Side-chain chemistry at the interface of a minibinder and a polyketide cyclase

A binding site built partly from glycine- and proline-containing loops poses a chemical problem: much of what it offers is backbone, interspersed with nonpolar side chains and a few charges, and a binder must repay the cost of removing water from any polar group it covers. The site considered here belongs to a polyketide cyclase from Bacillota, and the binder is a helical miniprotein of 74 residues.

Target sequence: MFEYSNKISSEVSVEKVWLNYKDVDNWAKWDSSIEHIELSGTFKKGTTGILKNFGMAPLEFVLTEVLEKESFSNKSELGPFSVVFTHTIVVEKNMVTIEHGVNVDGPDKNKVQEIGNLIASSIPDAMNKLLEISK

Starting binder sequence: PTEEEKEIYKALEELQEEFTAEIKEAIANADPEGAEELQEALDDFLVILFDLPQKVMKNPDLRELILEYARRRR

Here is the predicted structure of the unmutated complex.
Amino acid sequence: MFEYSNKISSEVSVEKVWLNYKDVDNWAKWDSSIEHIELSGTFKKGTTGILKNFGMAPLEFVLTEVLEKESFSNKSELGPFSVVFTHTIVVEKNMVTIEHGVNVDGPDKNKVQEIGNLIASSIPDAMNKLLEISK
Amino acid sequence: PTEEEKEIYKALEELQEEFTAEIKEAIANADPEGAEELQEALDDFLVILFDLPQKVMKNPDLRELILEYARRRR
């Protein structure tokens, strides 16, 4: 299994950060890899969606965790590989700390590592953009 | 992205769809051992596809190559 996470703290509104998670149309504003995204229903555990990255075929995902203003996670299957994205918010006084993570699992540890490293490399920039649009 | 970048992304997506469709058909027609080998090749291709768009966009020569390839096939 590949695991990676990154944390950034910023003076932003937790409400705006959460809105930019909950309103999936906003995901393309902070994750530049996203061409198009849809949810099949409300932003809650079990809701499925379609994520279309540039240069890639559309990929189905499911929300595996949604805790209002605290966290959400989504999972996709890419052939035999599973990819889980995690997102958490912690508020301490005037500071908001976000943590974005990715877990990749599947056959062949080398392939898992390669996919994980590729996905992880874009996480810090996406987090910076998220905080920027949440100010 | 620019209109040229969109064209490149579309070409890469079409390549993915065509190659995976061909491999999946070959898997369906293969004996069990051949199907397993072809599935491993498909898994390898999926890993490459994760990296390919970023590499192509960063390399002007690759951008032109992909555009030429796509335009000739149409």
């Amino acid at each position: 299994m590949f695991e990676y996470s990154n944390k950034i703290s910023s003076e932003v509104s937790v409400e705006k950060v959460w809105l930019n998670y909950k309103d999936v149309d906003n995901w393309a504003k902070w994750d530049s890899s996203i061409e198009h995204i849809e949810l099949s229903g409300t932003f809650k555990k079990g809701t499925t969606g379609i994520l279309k990255n540039f240069g890639m075929a559309p990929l189905e995902f499911v929300l595996t965790e949604v805790l209002e203003k605290e966290s959400f996670s989504n999972k996709s299957e890419l052939g035999p590989f599973s990819v889980v994205f995690t997102h958490t918010i912690v508020v301490e006084k005037n500071m908001v700390t976000i943590e974005h993570g990715v877990n990749v699992d599947g056959p062949d540890k080398n392939k898992v590592q390669e996919i994980g490293n590729l996905i992880a490399s874009s996480i810090p920039d996406a987090m910076n953009k998220l905080l920027e649009i949440s100010k | 992205p620019t209109e040229e970048e969109k064209e490149i992304y579309k070409a890469l997506e079409e390549l993915q769809e065509e190659f995976t469709a061909e491999i999946k058909e070959a898997i369906a027609n293969a004996d069990p051992e051949g199907a397993e080998e072809l599935q491993e090749a498909l898994d390898d291709f999926l890993v490459i596809l994760f990296d390919l768009p970023q590499k192509v966009m960063k390399n002007p020569d690759l951008r032109e190559l992909i555009l030429e390839y796509a335009r000739r096939r149409r």

The site comprises two target loop segments, F54 to P58 and G79 to P80, the strand residues K52, L78 and F81, and a helical face bearing K111, E114, I115 and L118. All structures and effects come from computation, not from experiment. Each design is made from, and compared with, the best one so far, called the template. The first template is the starting binder, which cannot be placed reliably on the target.

1. In silico, E13A should raise affinity for the target. The binder now adopts a defined pose, with A13, in its first helix, against target G55 and M56. A methyl group can probably approach this loop without the cost of burying a carboxylate. This design becomes the template.

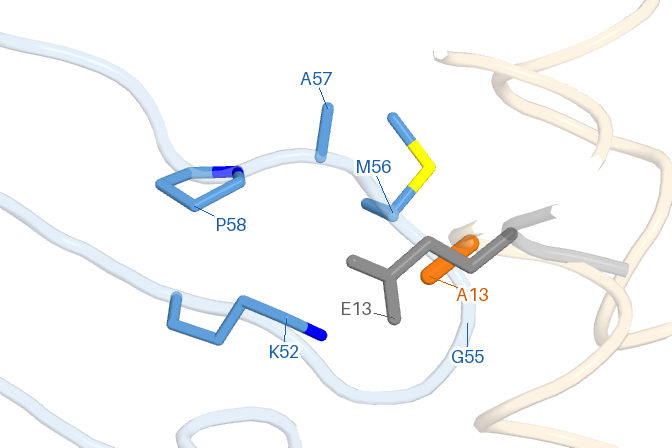
E13A beside target K52 and G55 to P58, with the old side chain gray, the new one orange and target residues blue. In every panel, a dashed line is a polar contact in that particular model; a bond that most other predictions lack is treated as absent in the text.

2. Following L42Y+D43A, the binder is predicted to bind more strongly. In the second helix, Y42 reaches target G79 and P80, whereas leucine had no lasting partner, and position 43 exchanges P80 for F81 and K111. Binder E17, D44 and L46 gain target P58, K111 and F81 respectively, while V47 leaves F81. The added ring or the lost charge could be responsible, and both mutations are kept.

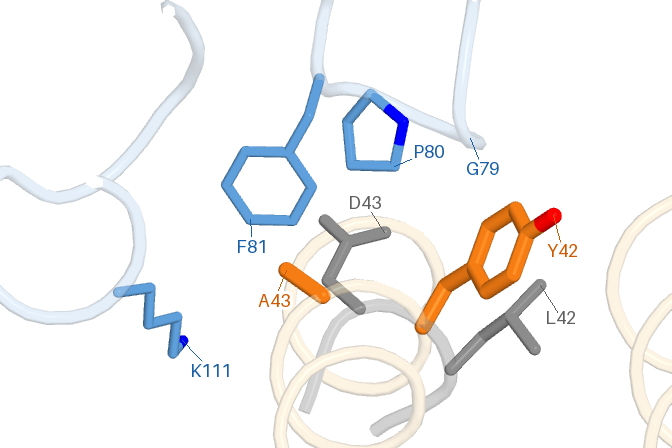
L42Y+D43A with target G79, P80, F81 and K111.

3. Against the template, the A13N variant loses heavily on predicted affinity. Where alanine rested on target G55 and M56, the model no longer finds a dependable binding mode. As with the original glutamate, a larger, polar side chain seems poorly suited to so close an approach.

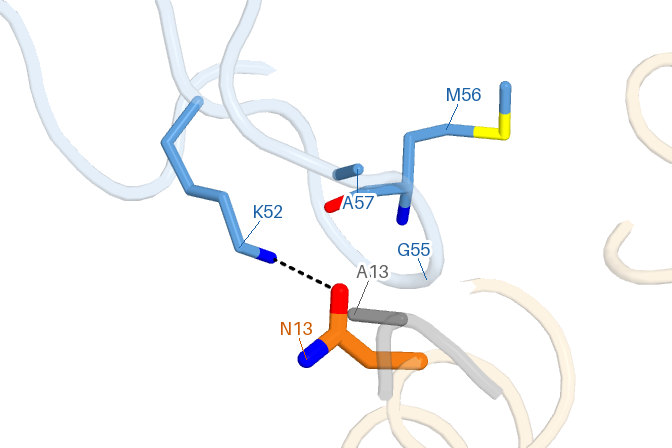
A13N near target K52, G55, M56 and A57.

4. In silico, P1R should not appreciably alter affinity. At the binder's N-terminus, arginine retains proline's contact with target F54 and adds a hydrogen bond to the backbone of target S32. Such a bond may be worth little in competition with water, and the template keeps P1.

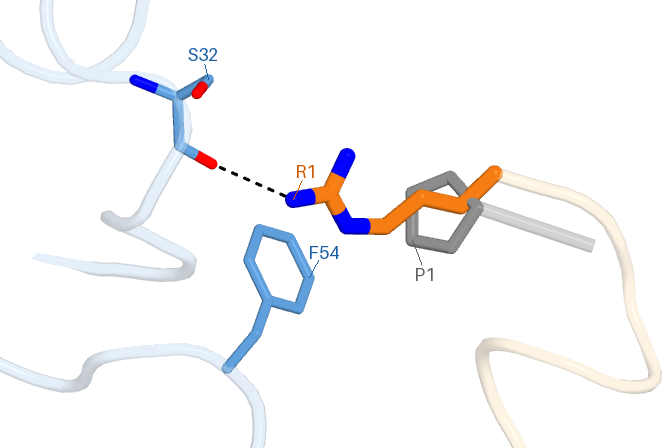
P1R with target S32 and F54.

5. Following P1E+L46I, the binder is expected to bind about as strongly as before. Glutamate only grazes target F54, while I46, in the second helix, adds G79 to the existing contacts with L78 and F81. Binder F50 gains target L118, but A43 and D44 lose K111. These changes may offset one another, and the pair is not adopted.

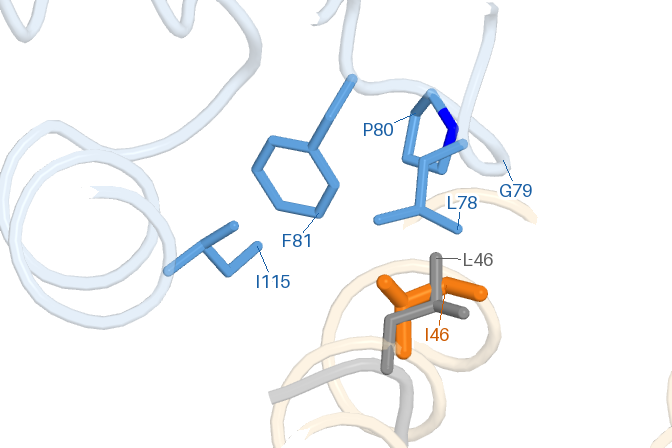
L46I among target L78 to F81 and I115.

6. Against the template, the P1F variant loses on computed affinity. Phenylalanine lies against target F54 just as proline does, so the contacts do not explain the decline. Pairing two aromatic rings is evidently no guarantee of improvement.

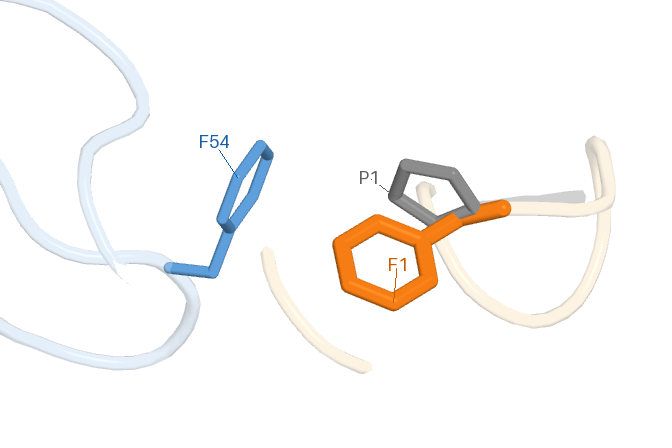
P1F beside target F54.

7. In silico, Y9W+F50L should lower affinity. In the first helix, W9 keeps tyrosine's contacts with target F54 and G55. In the second, L50 retains M56 and L78 and trades I119 for I115 and L118. Binder A13 and P53 lose target G55, and E17 loses P58, suggesting a poorer fit along that loop, although this design alone cannot assign the cause.

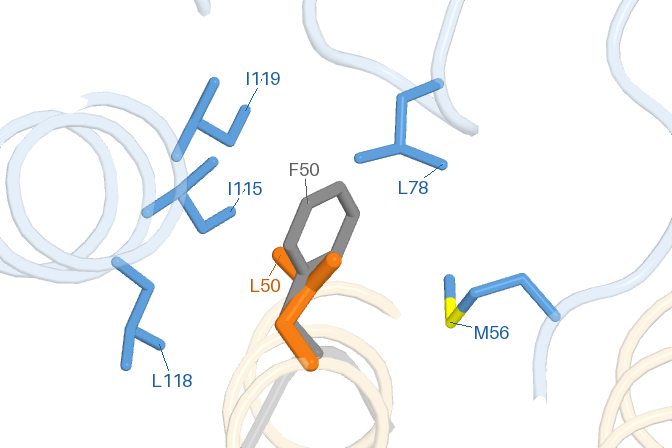
F50L with target M56, L78, I115, L118 and I119.

8. Following F50L alone, the binder is predicted to bind more strongly. Leucine preserves contact with target M56 and L78 and meets I115 in place of I119, perhaps fitting these aliphatic neighbours better than a flat ring does. F50L enters the template. The comparison also implicates Y9W in the preceding loss, possibly because the indole is too bulky.

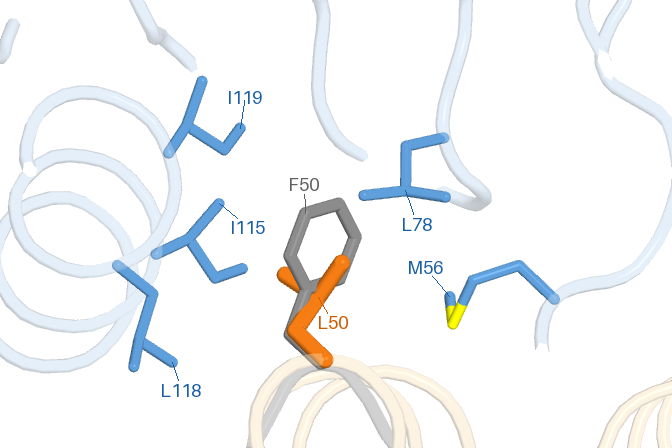
F50L amid target M56, L78, I115, L118 and I119.

9. Against the template, the L46R+V47A variant loses by a wide margin on modelled affinity. Binder L46 had covered target L78 and F81, and V47 had met K111, E114 and I115; now no reliable pose emerges. Placing a charge in a nonpolar patch and shortening its neighbour could each undermine the interface.

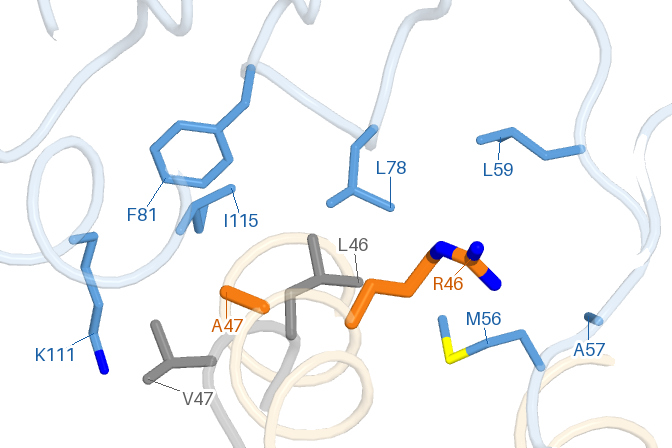
L46R+V47A with target residues including L78, F81, K111 and I115.

10. In silico, Y9A+L12S should lower affinity greatly. A9 holds target F54 but loses G55, while S12, also in the first helix, stays on G55 and hydrogen-bonds to its backbone. Binder E17 and P53 lose P58 and G55 respectively, and L50 shifts from L78 to L118. The new bond apparently cannot replace the nonpolar surface removed by the pair.

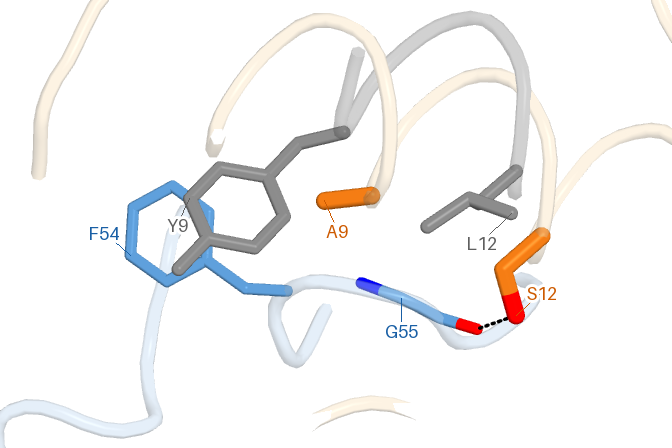
Y9A+L12S beside target F54 and G55.

11. Following L49K, the binder is expected to bind more weakly. This second-helix leucine only brushes target M56, whereas lysine settles against it. Binder L50 gains target L118, but E17 loses P58. Bringing a charge close to methionine may cost more than the added contact returns, and L49 stays.

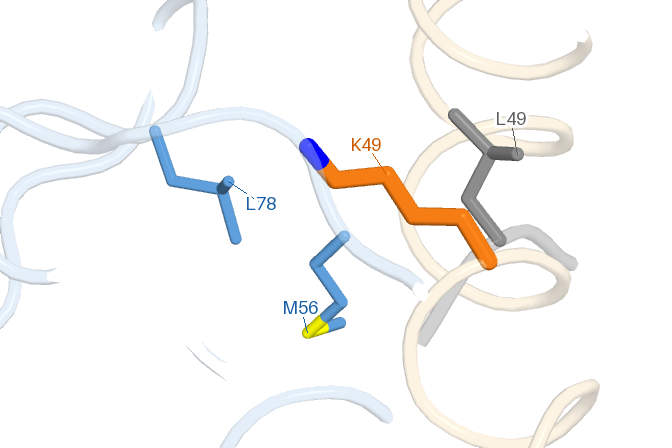
L49K near target M56 and L78.

12. Against the template, the Q16N+L46I variant wins on predicted affinity. In the first helix, Q16 had contacted target M56 and A57 and hydrogen-bonded to the A57 backbone; the shorter asparagine merely skims this loop. I46 keeps L78 and F81 and adds I115. Better nonpolar packing is plausible, but L46I brought no gain alongside P1E, and neither mutation is tested alone. Both are carried forward.

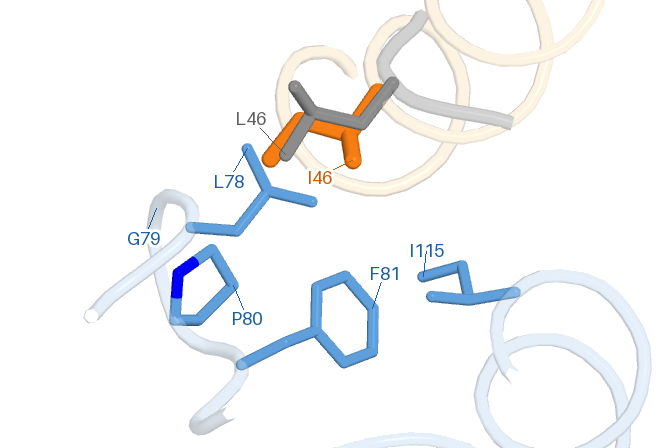
L46I with target L78, G79, P80, F81 and I115.

13. In silico, N16M+D44E should leave affinity essentially unchanged. Methionine makes fuller contact with target M56 and A57, and E44 preserves aspartate's salt bridge to target K111. Binder I46 gains G79 while P53 loses M56. Contact appears to be redistributed without net benefit, so the template stands.

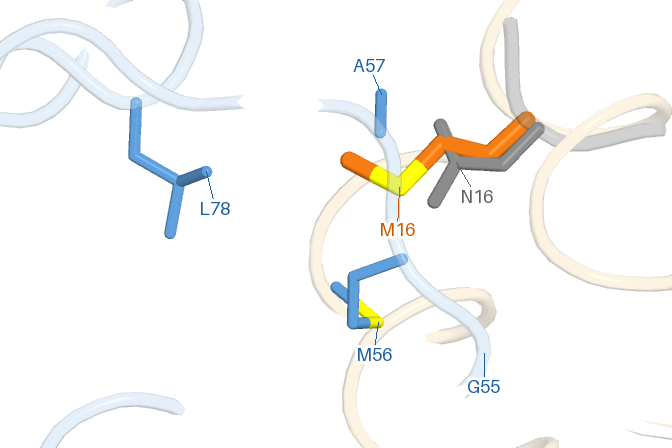
N16M beside target G55, M56, A57 and L78.

14. Following A13E+N16Q, the binder is predicted to bind more weakly. E13 forms a salt bridge with target K52 and still meets M56, but gives up alanine's packing and backbone-to-backbone hydrogen bond with G55. Q16 regains its bond to A57 and I46 gains G79, while E17 loses P58 and P53 loses M56. Close seating on the loop seems to matter more than the new polar interactions.

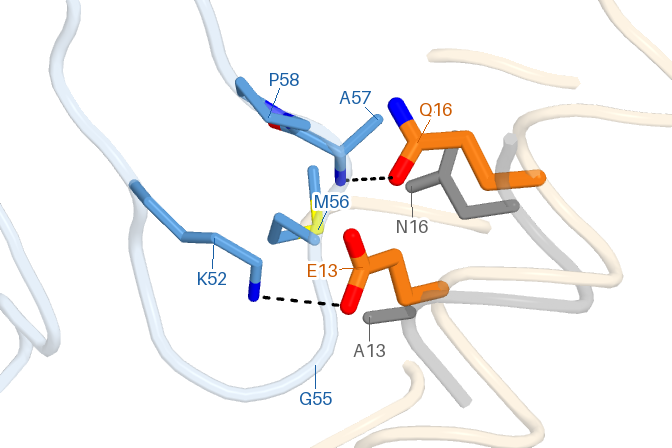
A13E+N16Q with target K52 and G55 to P58.

15. Against the template, the I23F+E37R variant roughly ties on computed affinity. These positions, in the first and second helices respectively, have no persistent target contact before or after mutation. Binder N16 gains contact with target M56 to no evident advantage, and neither mutation is retained.

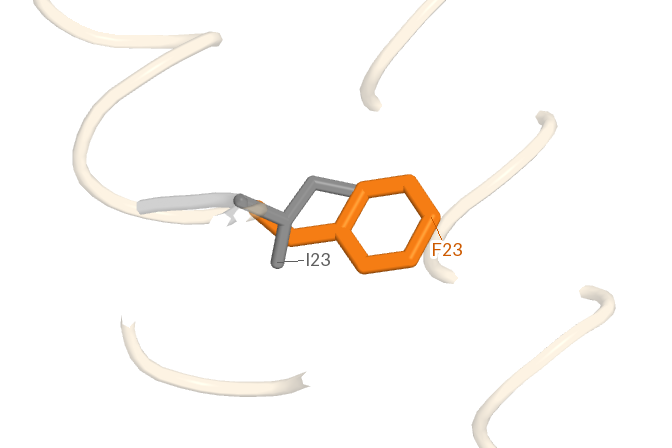
I23F, with no target residue near enough to draw.

16. In silico, E3P+E64R should have little effect on affinity. Neither position 3, early in the first helix, nor position 64, in the third, engages the target with either side chain. That probably explains why even a proline and a charge reversal are tolerated. The template is unchanged.

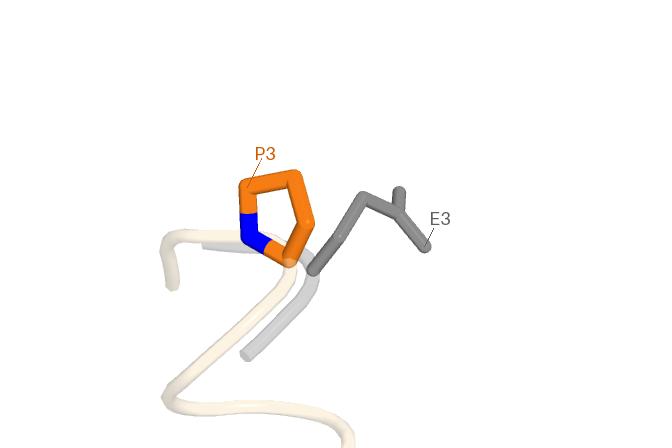
E3P, with no target residue within drawing range.

17. Following V47I, the binder is expected to bind about as strongly as before. Isoleucine meets the same target residues as valine, K111, E114 and I115, while binder A43 and D44 lose their packing against K111. The extra carbon finds no new partner, and V47 is kept.

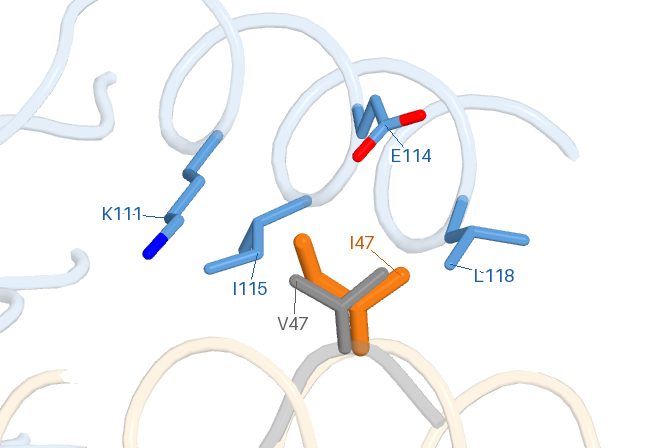
V47I facing target K111, E114, I115 and L118.

18. Against the template, the R74Q variant is about level on predicted affinity. Neither side chain makes sustained contact with the target from the binder's C-terminus, so the charge there appears unimportant. The mutation is not adopted.

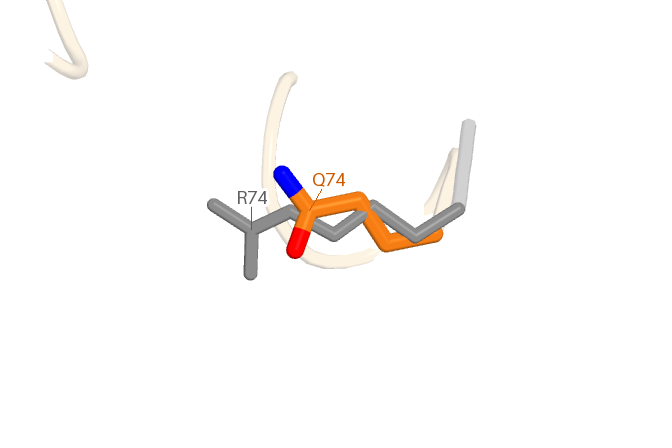
R74Q, with no target residue close enough to show.

The best binder overall is design 12, which carries E13A+Q16N+L42Y+D43A+L46I+F50L. Its interface is modelled with confidence, and its predicted affinity is far above that of the starting binder.

Final binder sequence: PTEEEKEIYKALAELNEEFTAEIKEAIANADPEGAEELQEAYADFIVILLDLPQKVMKNPDLRELILEYARRRR

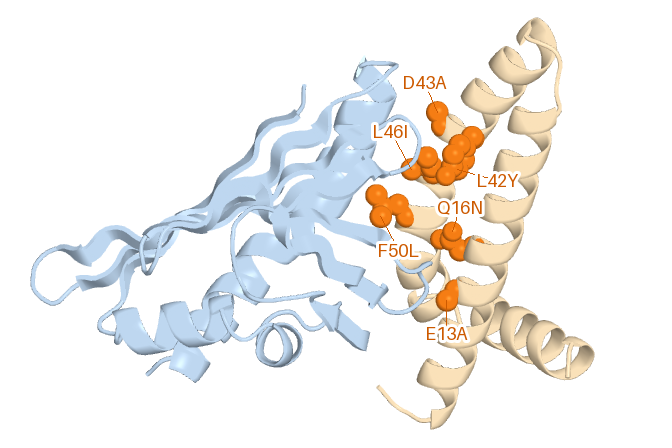
The whole final complex, with the target pale blue, the binder pale orange and side chains that differ from the start as orange spheres.

The predictions favor a first helix that lies closely along the target loop from F54 to P58. Alanine suits binder position 13, where the backbone hydrogen-bonds to target G55. Y9 and L12 supply aromatic and aliphatic surface beside it, while P1 meets F54 and E17 meets A57 and P58.

On the second helix, they favor medium-sized aliphatic side chains: I46 against target L78, F81 and I115, V47 against the target helix, and L50 against M56 and I115. Around these, Y42 covers G79, the small A43 meets F81 and K111, and an acidic residue at 44 pairs with K111. Binder D51 rests on L118, and P53 on G55 and M56.

The predictions disfavor larger polar residues at binder position 13, phenylalanine at 1, tryptophan at 9 and lysine at 49, as well as shrinking 9 and 12 together or combining a charge at 46 with a smaller residue at 47. Mutations away from the interface make little difference, and an added hydrogen bond or salt bridge does not ensure a gain. What the modelled site rewards most consistently is close, largely nonpolar packing.